# Reading a minibinder's interface with an Lrp/AsnC regulator

The target is an archaeal transcriptional regulator of the Lrp/AsnC family. Its site comprises an exposed strand, a neighboring helix and a loop bearing aromatic side chains.

Target sequence: MINGLSSRWFEGIFIETAFVLIKALPMKERDVYASLLQMESVVETHSVYGEYDLVARVDFEDSRAMTRFLIEEMRAIPGVLKTETLVSAEV

Starting minibinder, 89 residues: DNLLARLARIGERLARAAAENGLDPSNIRLAGGVRARMDADGNVFLTKTEVFELNGWRVTIDQVLEIFRDAAGEERQILHRRIIDERLQ

The predicted pose of the binder on its target:
């Protein structure tokens, strides 16, 4: 049994940089892009082709800050349908 | 050294437990919805997927804990996390 590993999956991890893939409603891509540029945590934003419309590089101090960003800021952007956030950290 | 003994044997313990119980070391089910596997080089991968709905969104969290030895022989652990937030209509 690996009890200690399950505890570490949510605490004690520093996450400095994440990549967020963003799908917007049709015709809202530019508005979402503009919203992302106003967010302090968003370092870069690029238009892409494929399943997603935009990719943003976002810096966080820790896992709690990332959660607040996703729940409070990304979800509040009008026109955002879906996001996929990718982060890796040594633990 | 006690921490060394515990951590260095995660892969060895999974392989030993699989062999002793006739289990496939490439797919071992653990408690809490965690799956484990060990590759031929002894690298260990622990995976967990959670799906839930909250405030009009469906959230999927995929986590992979990769445990391996680097070129210097030091055991390293990297957590990969993927979070998918999808607005429900």
């Amino acid at each position: 049994m690996i009890n200690g590993l399950s505890s570490r999956w949510f605490e004690g991890i520093f996450i400095e940089t994440a990549f967020v893939l963003i799908k917007a409603l049709p015709m809202k891509e530019r508005d979402v892009y503009a919203s992302l540029l106003q967010m302090e945590s968003v370092v870069e934003t690029h238009s892409v082709y494929g399943e997603y419309d935009l990719v943003a590089r976002v810096d966080f101090e820790d896992s709690r800050a990332m959660t607040r960003f996703l729940i409070e800021e990304m979800r509040a952007i009008p026109g955002v349908l879906k996001t996929e956030t990718l982060v890796s950290a040594e633990v | 050294d006690n921490l060394l003994a515990r951590l260095a044997r995660i892969g060895e313990r999974l392989a030993r437990a699989a062999a002793e119980n006739g289990l496939d070391p490439s797919n071992i089910r653990l408690a809490g919805g965690v799956r484990a596997r060990m590759d031929a080089d002894g690298n260990v991968f622990l995976t967990k997927t959670e799906v839930f709905e909250l405030n009009g969104w469906r959230v999927t969290i995929d986590q992979v804990l990769e445990i391996f030895r680097d070129a210097a022989g030091e055991e390293r652990q990297i957590l990969h996390r993927r979070i998918i937030d999808e607005r429900l209509q």

All structures and outcomes here are computational predictions, and none comes from an assay.

The binder's fifth strand pairs, backbone to backbone, with the target between Leu81 and Val91. Each candidate is made from the template, the best design so far. Below, target residues are always marked as such, and all others are the binder's.

## Candidate 1

The p.Leu65Met/p.His80Phe variant shows reduced predicted binding. On strand 4, Met65 keeps leucine's contact with target Trp9 and adds target Leu5 and Val91. On strand 5, Phe80 still rests on target Ser88 but cannot make histidine's hydrogen bond to it. That loss may outweigh the extra packing, though the two effects are not separated.

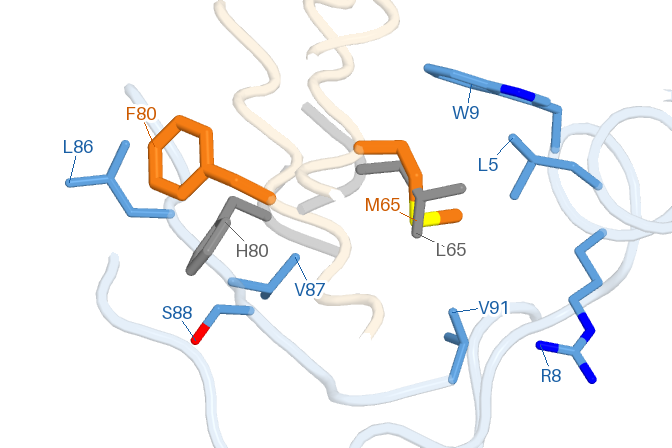
The p.Leu65Met/p.His80Phe edits, with old side chains gray, new ones orange and target residues, including Trp9 and Ser88, blue. Each close-up shows one of several predicted models, with close polar atoms joined by dashes; the discussion ignores those that don't recur across predictions.

## Candidate 2

For the p.Trp57Phe/p.Gln63Glu variant, predicted affinity holds steady, and the template stays. Both edits lie on strand 4. Phe57 lies against target Arg75 as tryptophan does, while Glu63 gives up glutamine's contacts with target Trp9 and Phe10 at no evident net cost.

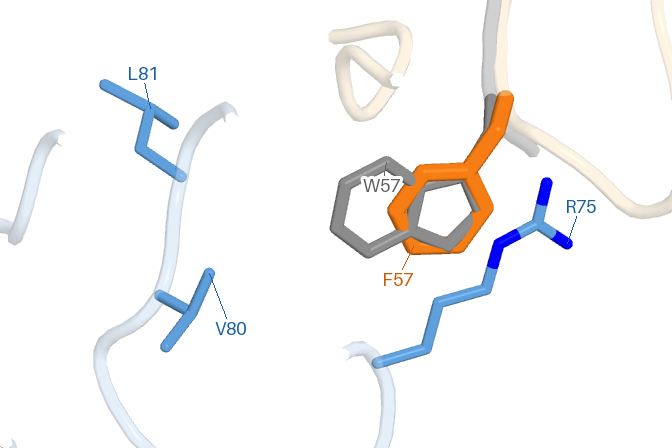
The p.Trp57Phe edit with target Arg75, Val80 and Leu81.

## Candidate 3

When p.Trp57Asn/p.Asp85Phe is introduced into the template, modelled binding is essentially unchanged. Asn57 loses the packing on target Arg75. On strand 5, Phe85 forfeits aspartate's salt bridge to that arginine and its backbone hydrogen bond to target Thr83, and only grazes target Glu44. The binder shifts, and the contacts do not explain why these losses are tolerated. Neither edit is kept.

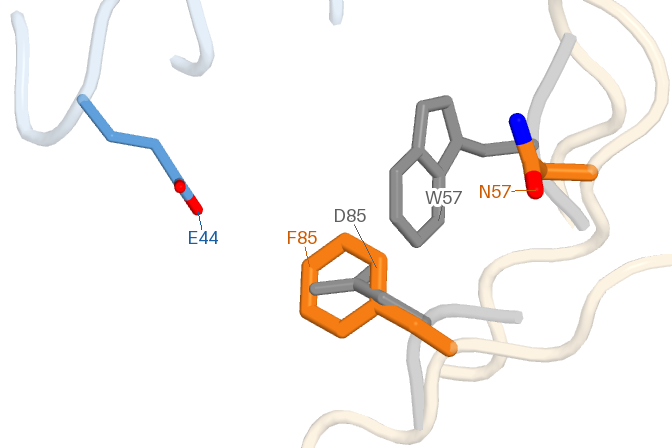
The p.Trp57Asn/p.Asp85Phe edits with target Glu44, the old binder overlaid on the new pose.

## Candidate 4

The p.Lys48Arg edit seems to leave predicted affinity intact. It preserves a positive charge on strand 3, where neither side chain holds a lasting contact with the target. The template retains lysine.

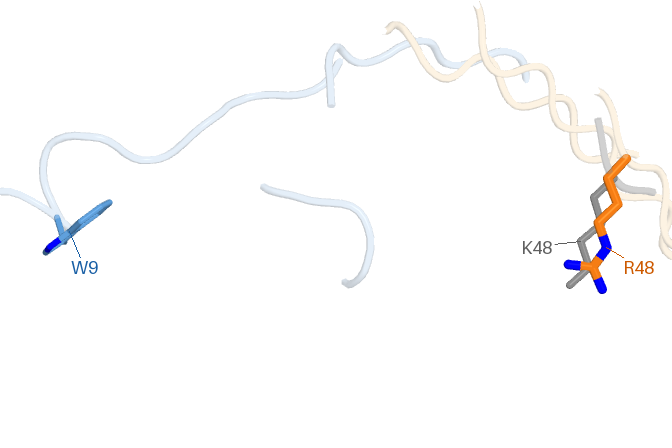
The p.Lys48Arg edit with target Trp9.

## Candidate 5

My read on p.Gly11Ala/p.Lys48Ala/p.Arg81Ser: probably a large loss in computed affinity. The candidate cannot be placed reliably on the target, so its contacts are unknown. In the template, Gly11 on helix 1 and Lys48 have no stable target partner, whereas Arg81 on strand 5 hydrogen-bonds to target Ser63 and both pairs with and packs against target Val87. Serine may be too small there, or the alanines may disturb the fold.

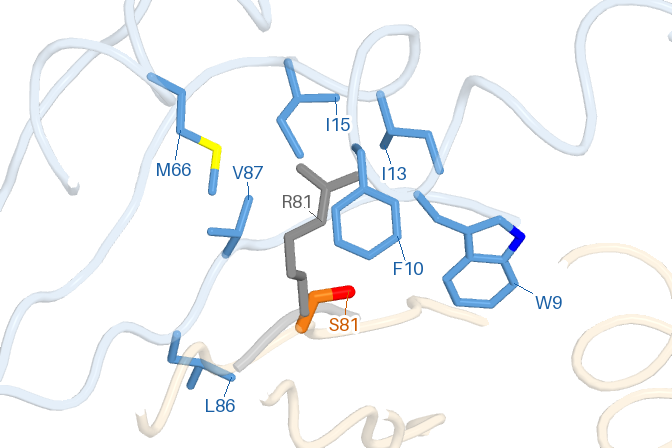
The p.Arg81Ser edit with target Phe10, Met66 and Val87.

## Candidate 6

Modelling p.Arg82Leu/p.Arg87Thr suggests poorer binding. Both strand 5 positions keep their packing, and Thr87 preserves the backbone bond to target Leu81. Leu82, however, cannot form arginine's salt bridge with target Glu84, and the binder moves. The missing charge pair is a plausible cause.

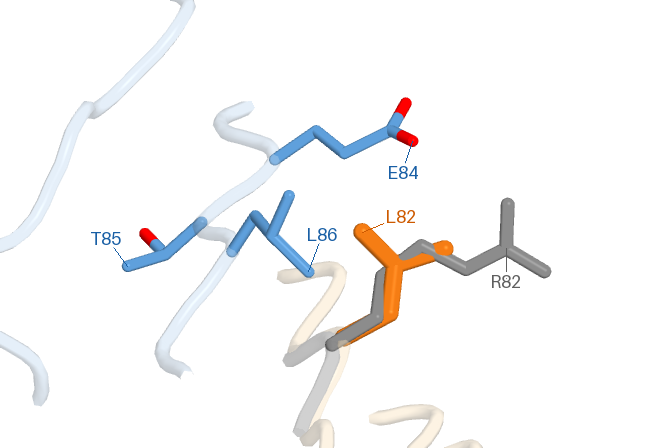
The p.Arg82Leu edit with target Glu84, Thr85 and Leu86.

## Candidate 7

The p.Ile78Met/p.Asp85Pro variant shows greatly reduced predicted binding. Met78 packs against target Ser88, Ala89 and Glu90, which isoleucine only brushes. Pro85 loses the bonds to target Arg75 and Thr83, and in the shifted complex Arg87 parts from target Leu81. Candidate 3 tolerates losing Asp85, so the likelier problem is proline itself, whose ring can distort a strand.

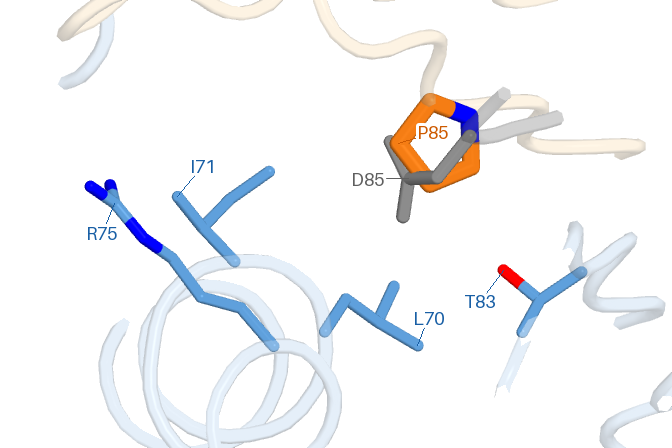
The p.Asp85Pro edit with target Leu70, Ile71, Arg75 and Thr83.

## Candidate 8

For the p.Leu54Gln variant, predicted affinity improves. Leucine on strand 3 makes only glancing contact with target Arg75, whereas glutamine hydrogen-bonds to it. An amide oxygen suits arginine's donor groups, which probably explains the gain, alongside new packing elsewhere on target Trp9 and Phe10. This candidate becomes the template.

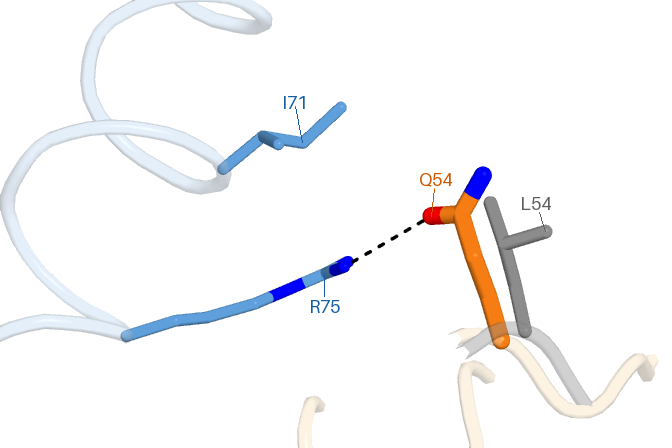
The p.Leu54Gln edit with target Ile71 and Arg75.

## Candidate 9

When p.Pro25Val/p.Arg81Thr/p.Glu86Asp is introduced, modelled binding is improved. Thr81 drops arginine's hydrogen bond to target Ser63 but keeps its hold on target Val87 and adds target Phe10. Its branched side chain suits a strand and may fit this nonpolar patch better. Loop position 25 stays off the interface, and Asp86 meets target Lys82 as glutamate does. No edit can be credited alone, and all three enter the template.

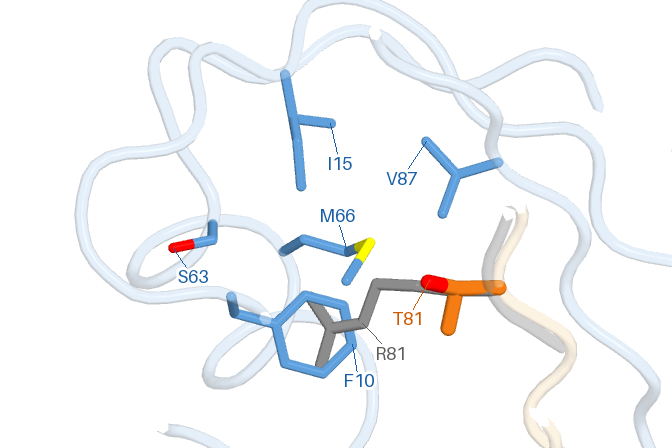
The p.Arg81Thr edit with target Phe10, Ser63 and Val87.

## Candidate 10

The p.Ala5Ile/p.Ile10Glu pair seems to enhance predicted affinity. On helix 1, Ile5 reaches target Ile13 and Val91, a hydrophobic surface that alanine leaves alone, while position 10 engages the target in neither form. Asn2 and Glu50 gain hydrogen bonds to target Trp9 as Leu4 and Lys48 leave it. Ile5 is the likelier contributor, and both edits carry forward.

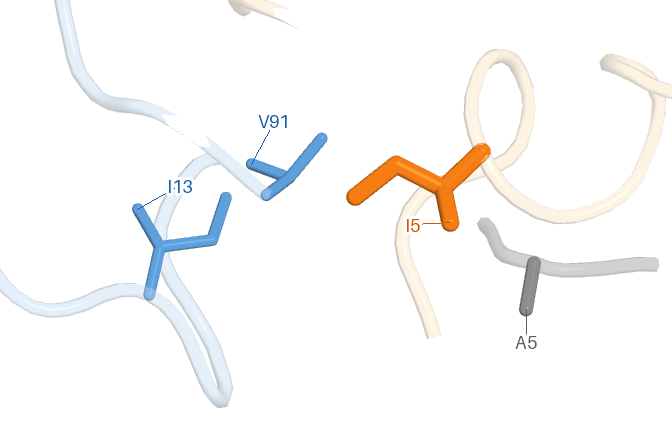
The p.Ala5Ile edit with target Ile13 and Val91.

## Candidate 11

My read on p.Leu79Phe: probably a loss in computed affinity. On strand 5, Phe79 keeps leucine's packing on target Ile13 and its backbone bond to target Ala89, and adds target Phe10. Yet Glu50 loses its grip on target Trp9. The larger ring may unsettle the target's aromatic loop, so an added contact need not help.

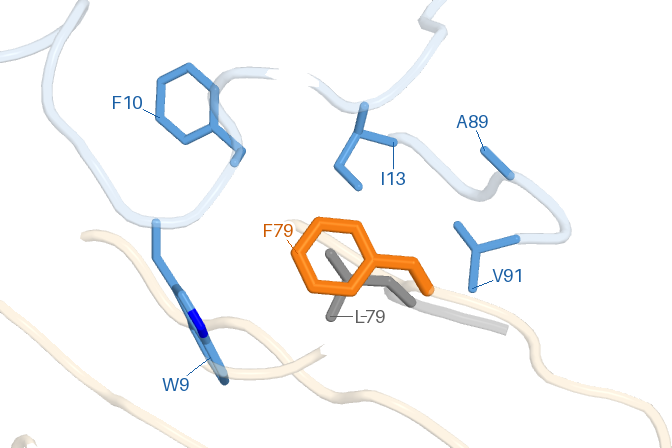
The p.Leu79Phe edit with target Trp9, Phe10 and Ile13.

## Candidate 12

Modelling p.Gln54Trp/p.Leu79Gly/p.Thr81Val suggests much poorer binding. Trp54 replaces glutamine's hydrogen bond to target Arg75 with a backbone one and packs against target Ile2 and Ile71. Val81 reproduces threonine's contacts. Gly79 still pairs with target Ala89 but has no side chain to cover target Ile13, which Ile5 also leaves. That bare patch and a floppier strand may account for much of the loss.

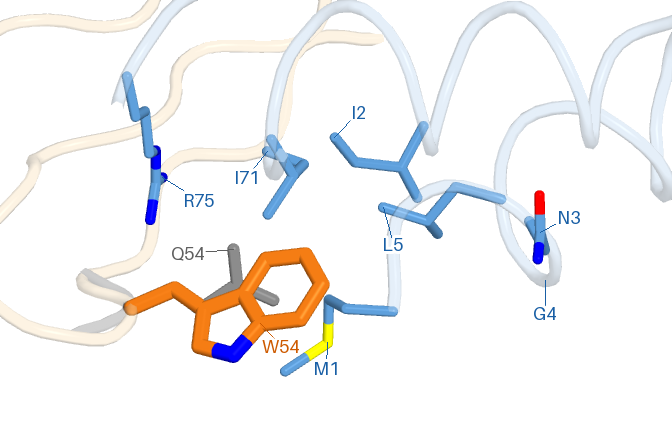
The p.Gln54Trp edit with target Ile2, Ile71 and Arg75.

## Candidate 13

The p.Ile78Val/p.Leu79Phe/p.His80Tyr variant shows sharply reduced predicted binding. Position 78 remains marginal, Phe79 spreads over target Trp9, Ile13 and Val91, and Tyr80 trades the hydrogen bond to target Ser88 for packing. Phe79 is unfavorable alone, and the steeper drop here may reflect losing His80, echoing candidate 1.

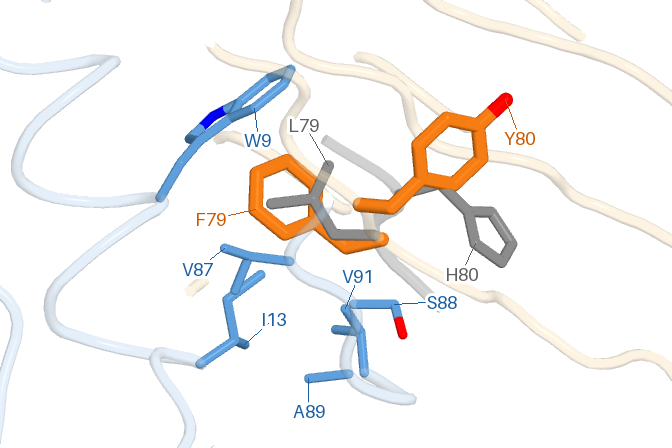
The p.Leu79Phe/p.His80Tyr edits with target Trp9, Ile13, Ser88 and Val91.

## Candidate 14

For the p.Glu50Arg/p.Leu79Tyr variant, expected affinity declines. On strand 3, Arg50 still touches target Trp9 but lacks glutamate's hydrogen bond, as arginine cannot accept one from an indole. Tyr79 keeps leucine's contacts and bonds to that tryptophan's backbone, but Asn2 loses its own bond there and Ile5 leaves target Ile13. Either edit could be responsible.

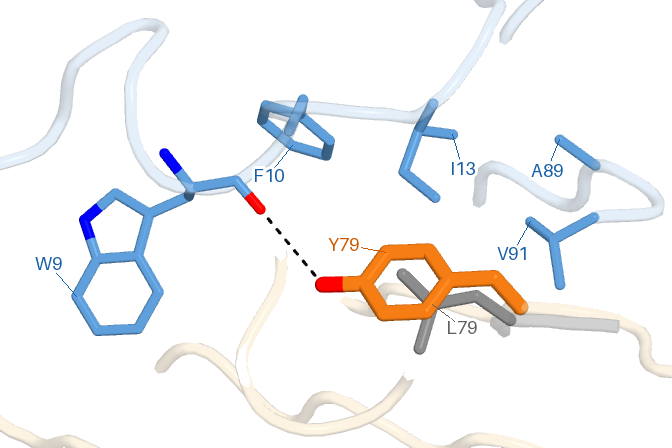
The p.Leu79Tyr edit with target Trp9, Ile13 and Ala89.

## Candidate 15

When p.Ile61Phe/p.Leu79Val/p.Ile83His is introduced, modelled binding is severely weakened. On strand 4, position 61 switches from target Trp9 to target Phe10, while position 83 on strand 5 leaves that phenylalanine for target Leu70. Val79 keeps target Ile13 and adds target Val91, but Ile5 loses both. The backbone bonds at 79 and 83 survive, which points to disrupted side-chain packing.

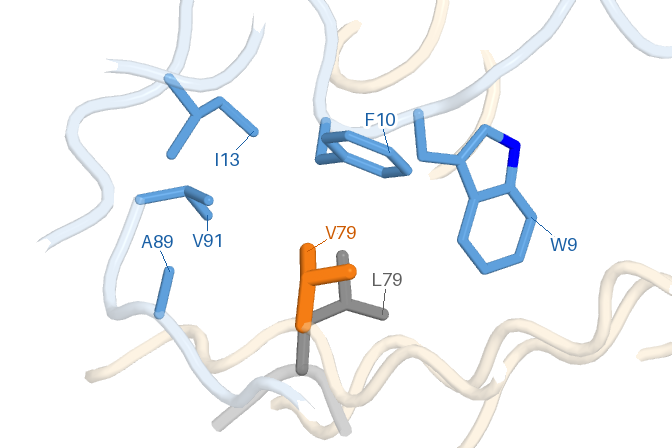
The p.Leu79Val edit with target Ile13, Ala89 and Val91.

## Candidate 16

The p.Leu65Ala/p.Arg76Glu/p.Arg82Asn combination seems to diminish predicted affinity. Ala65 loses only a faint contact with target Val91. On strand 5, Glu76 faces target Glu90 with a like charge where arginine forms a salt bridge, and Asn82 reduces the bridge with target Glu84 to a hydrogen bond. Poorer charge matching is the probable cause.

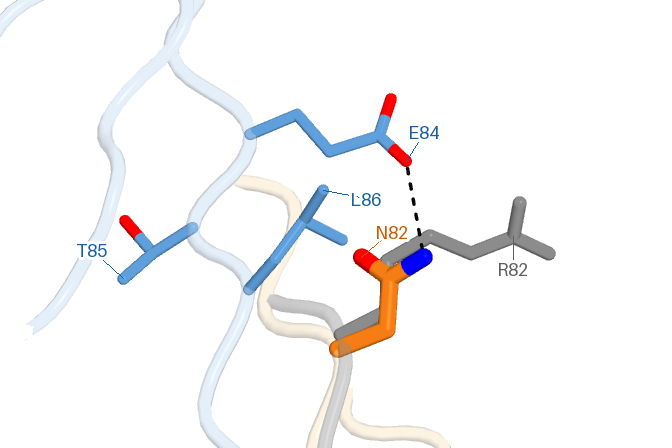
The p.Arg82Asn edit with target Glu84, Thr85 and Leu86.

## Candidate 17

My read on p.Asp1Gln/p.Gln54Glu: probably no real difference in computed affinity. At the binder's N terminus, Gln1 removes a like charge near target Glu11. Glu54 turns the hydrogen bond to target Arg75 into a salt bridge and touches target Gly4. These gains may be offset around target Trp9, which loses Glu50's hydrogen bond and Phe52's packing. The template stands.

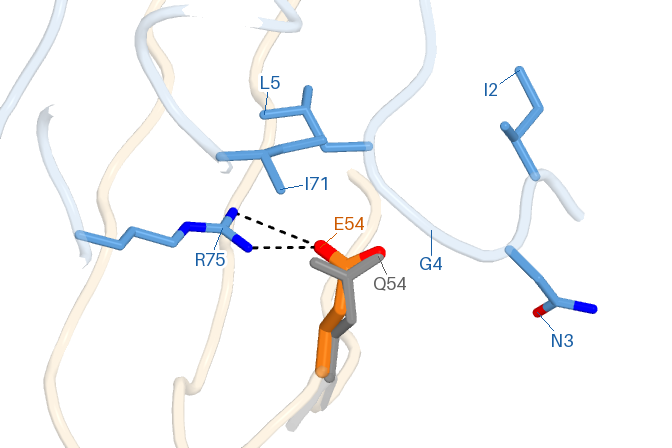
The p.Gln54Glu edit with target Gly4 and Arg75.

## What the predictions favor

Candidate 10 is the best overall, ranking far above the start with a confidently predicted interface. It carries p.Ala5Ile/p.Ile10Glu/p.Pro25Val/p.Leu54Gln/p.Arg81Thr/p.Glu86Asp.

Final sequence: DNLLIRLAREGERLARAAAENGLDVSNIRLAGGVRARMDADGNVFLTKTEVFEQNGWRVTIDQVLEIFRDAAGEERQILHTRIIDDRLQ

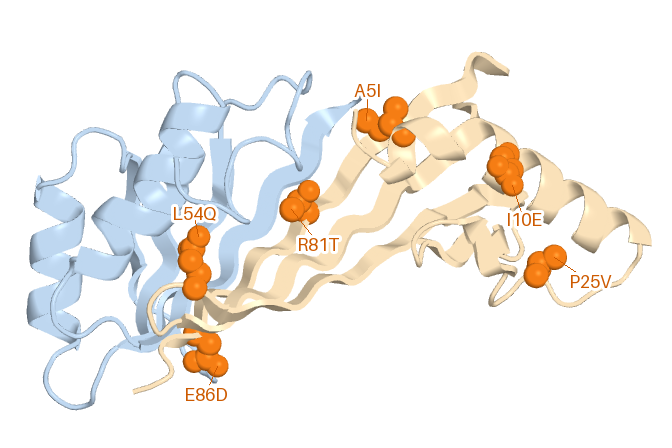
The final complex, with the target pale blue, the binder pale orange and side chains that differ from the start as orange spheres.

The predictions favor an unbroken fifth strand, paired with the target from binder position 77 to 87. Along it, they prefer arginines at 76 and 82 opposite target Glu90 and Glu84, and histidine at 80 to bond with target Ser88. Beside it, target Arg75 is best met by a polar acceptor at 54, such as glutamine.

The patch formed by target Trp9, Phe10 and Ile13 appears to want moderately sized side chains: Ile5, Ile61, Leu79, Thr81 and Ile83, with Asn2 and Glu50 supplying hydrogen bonds. Most of these preferences are inferred from combined edits.

The changes to avoid are proline or glycine in the pairing strand, a larger or smaller replacement for Leu79, phenylalanine or tyrosine at 80, and loss of positive charge opposite the target strand's glutamates.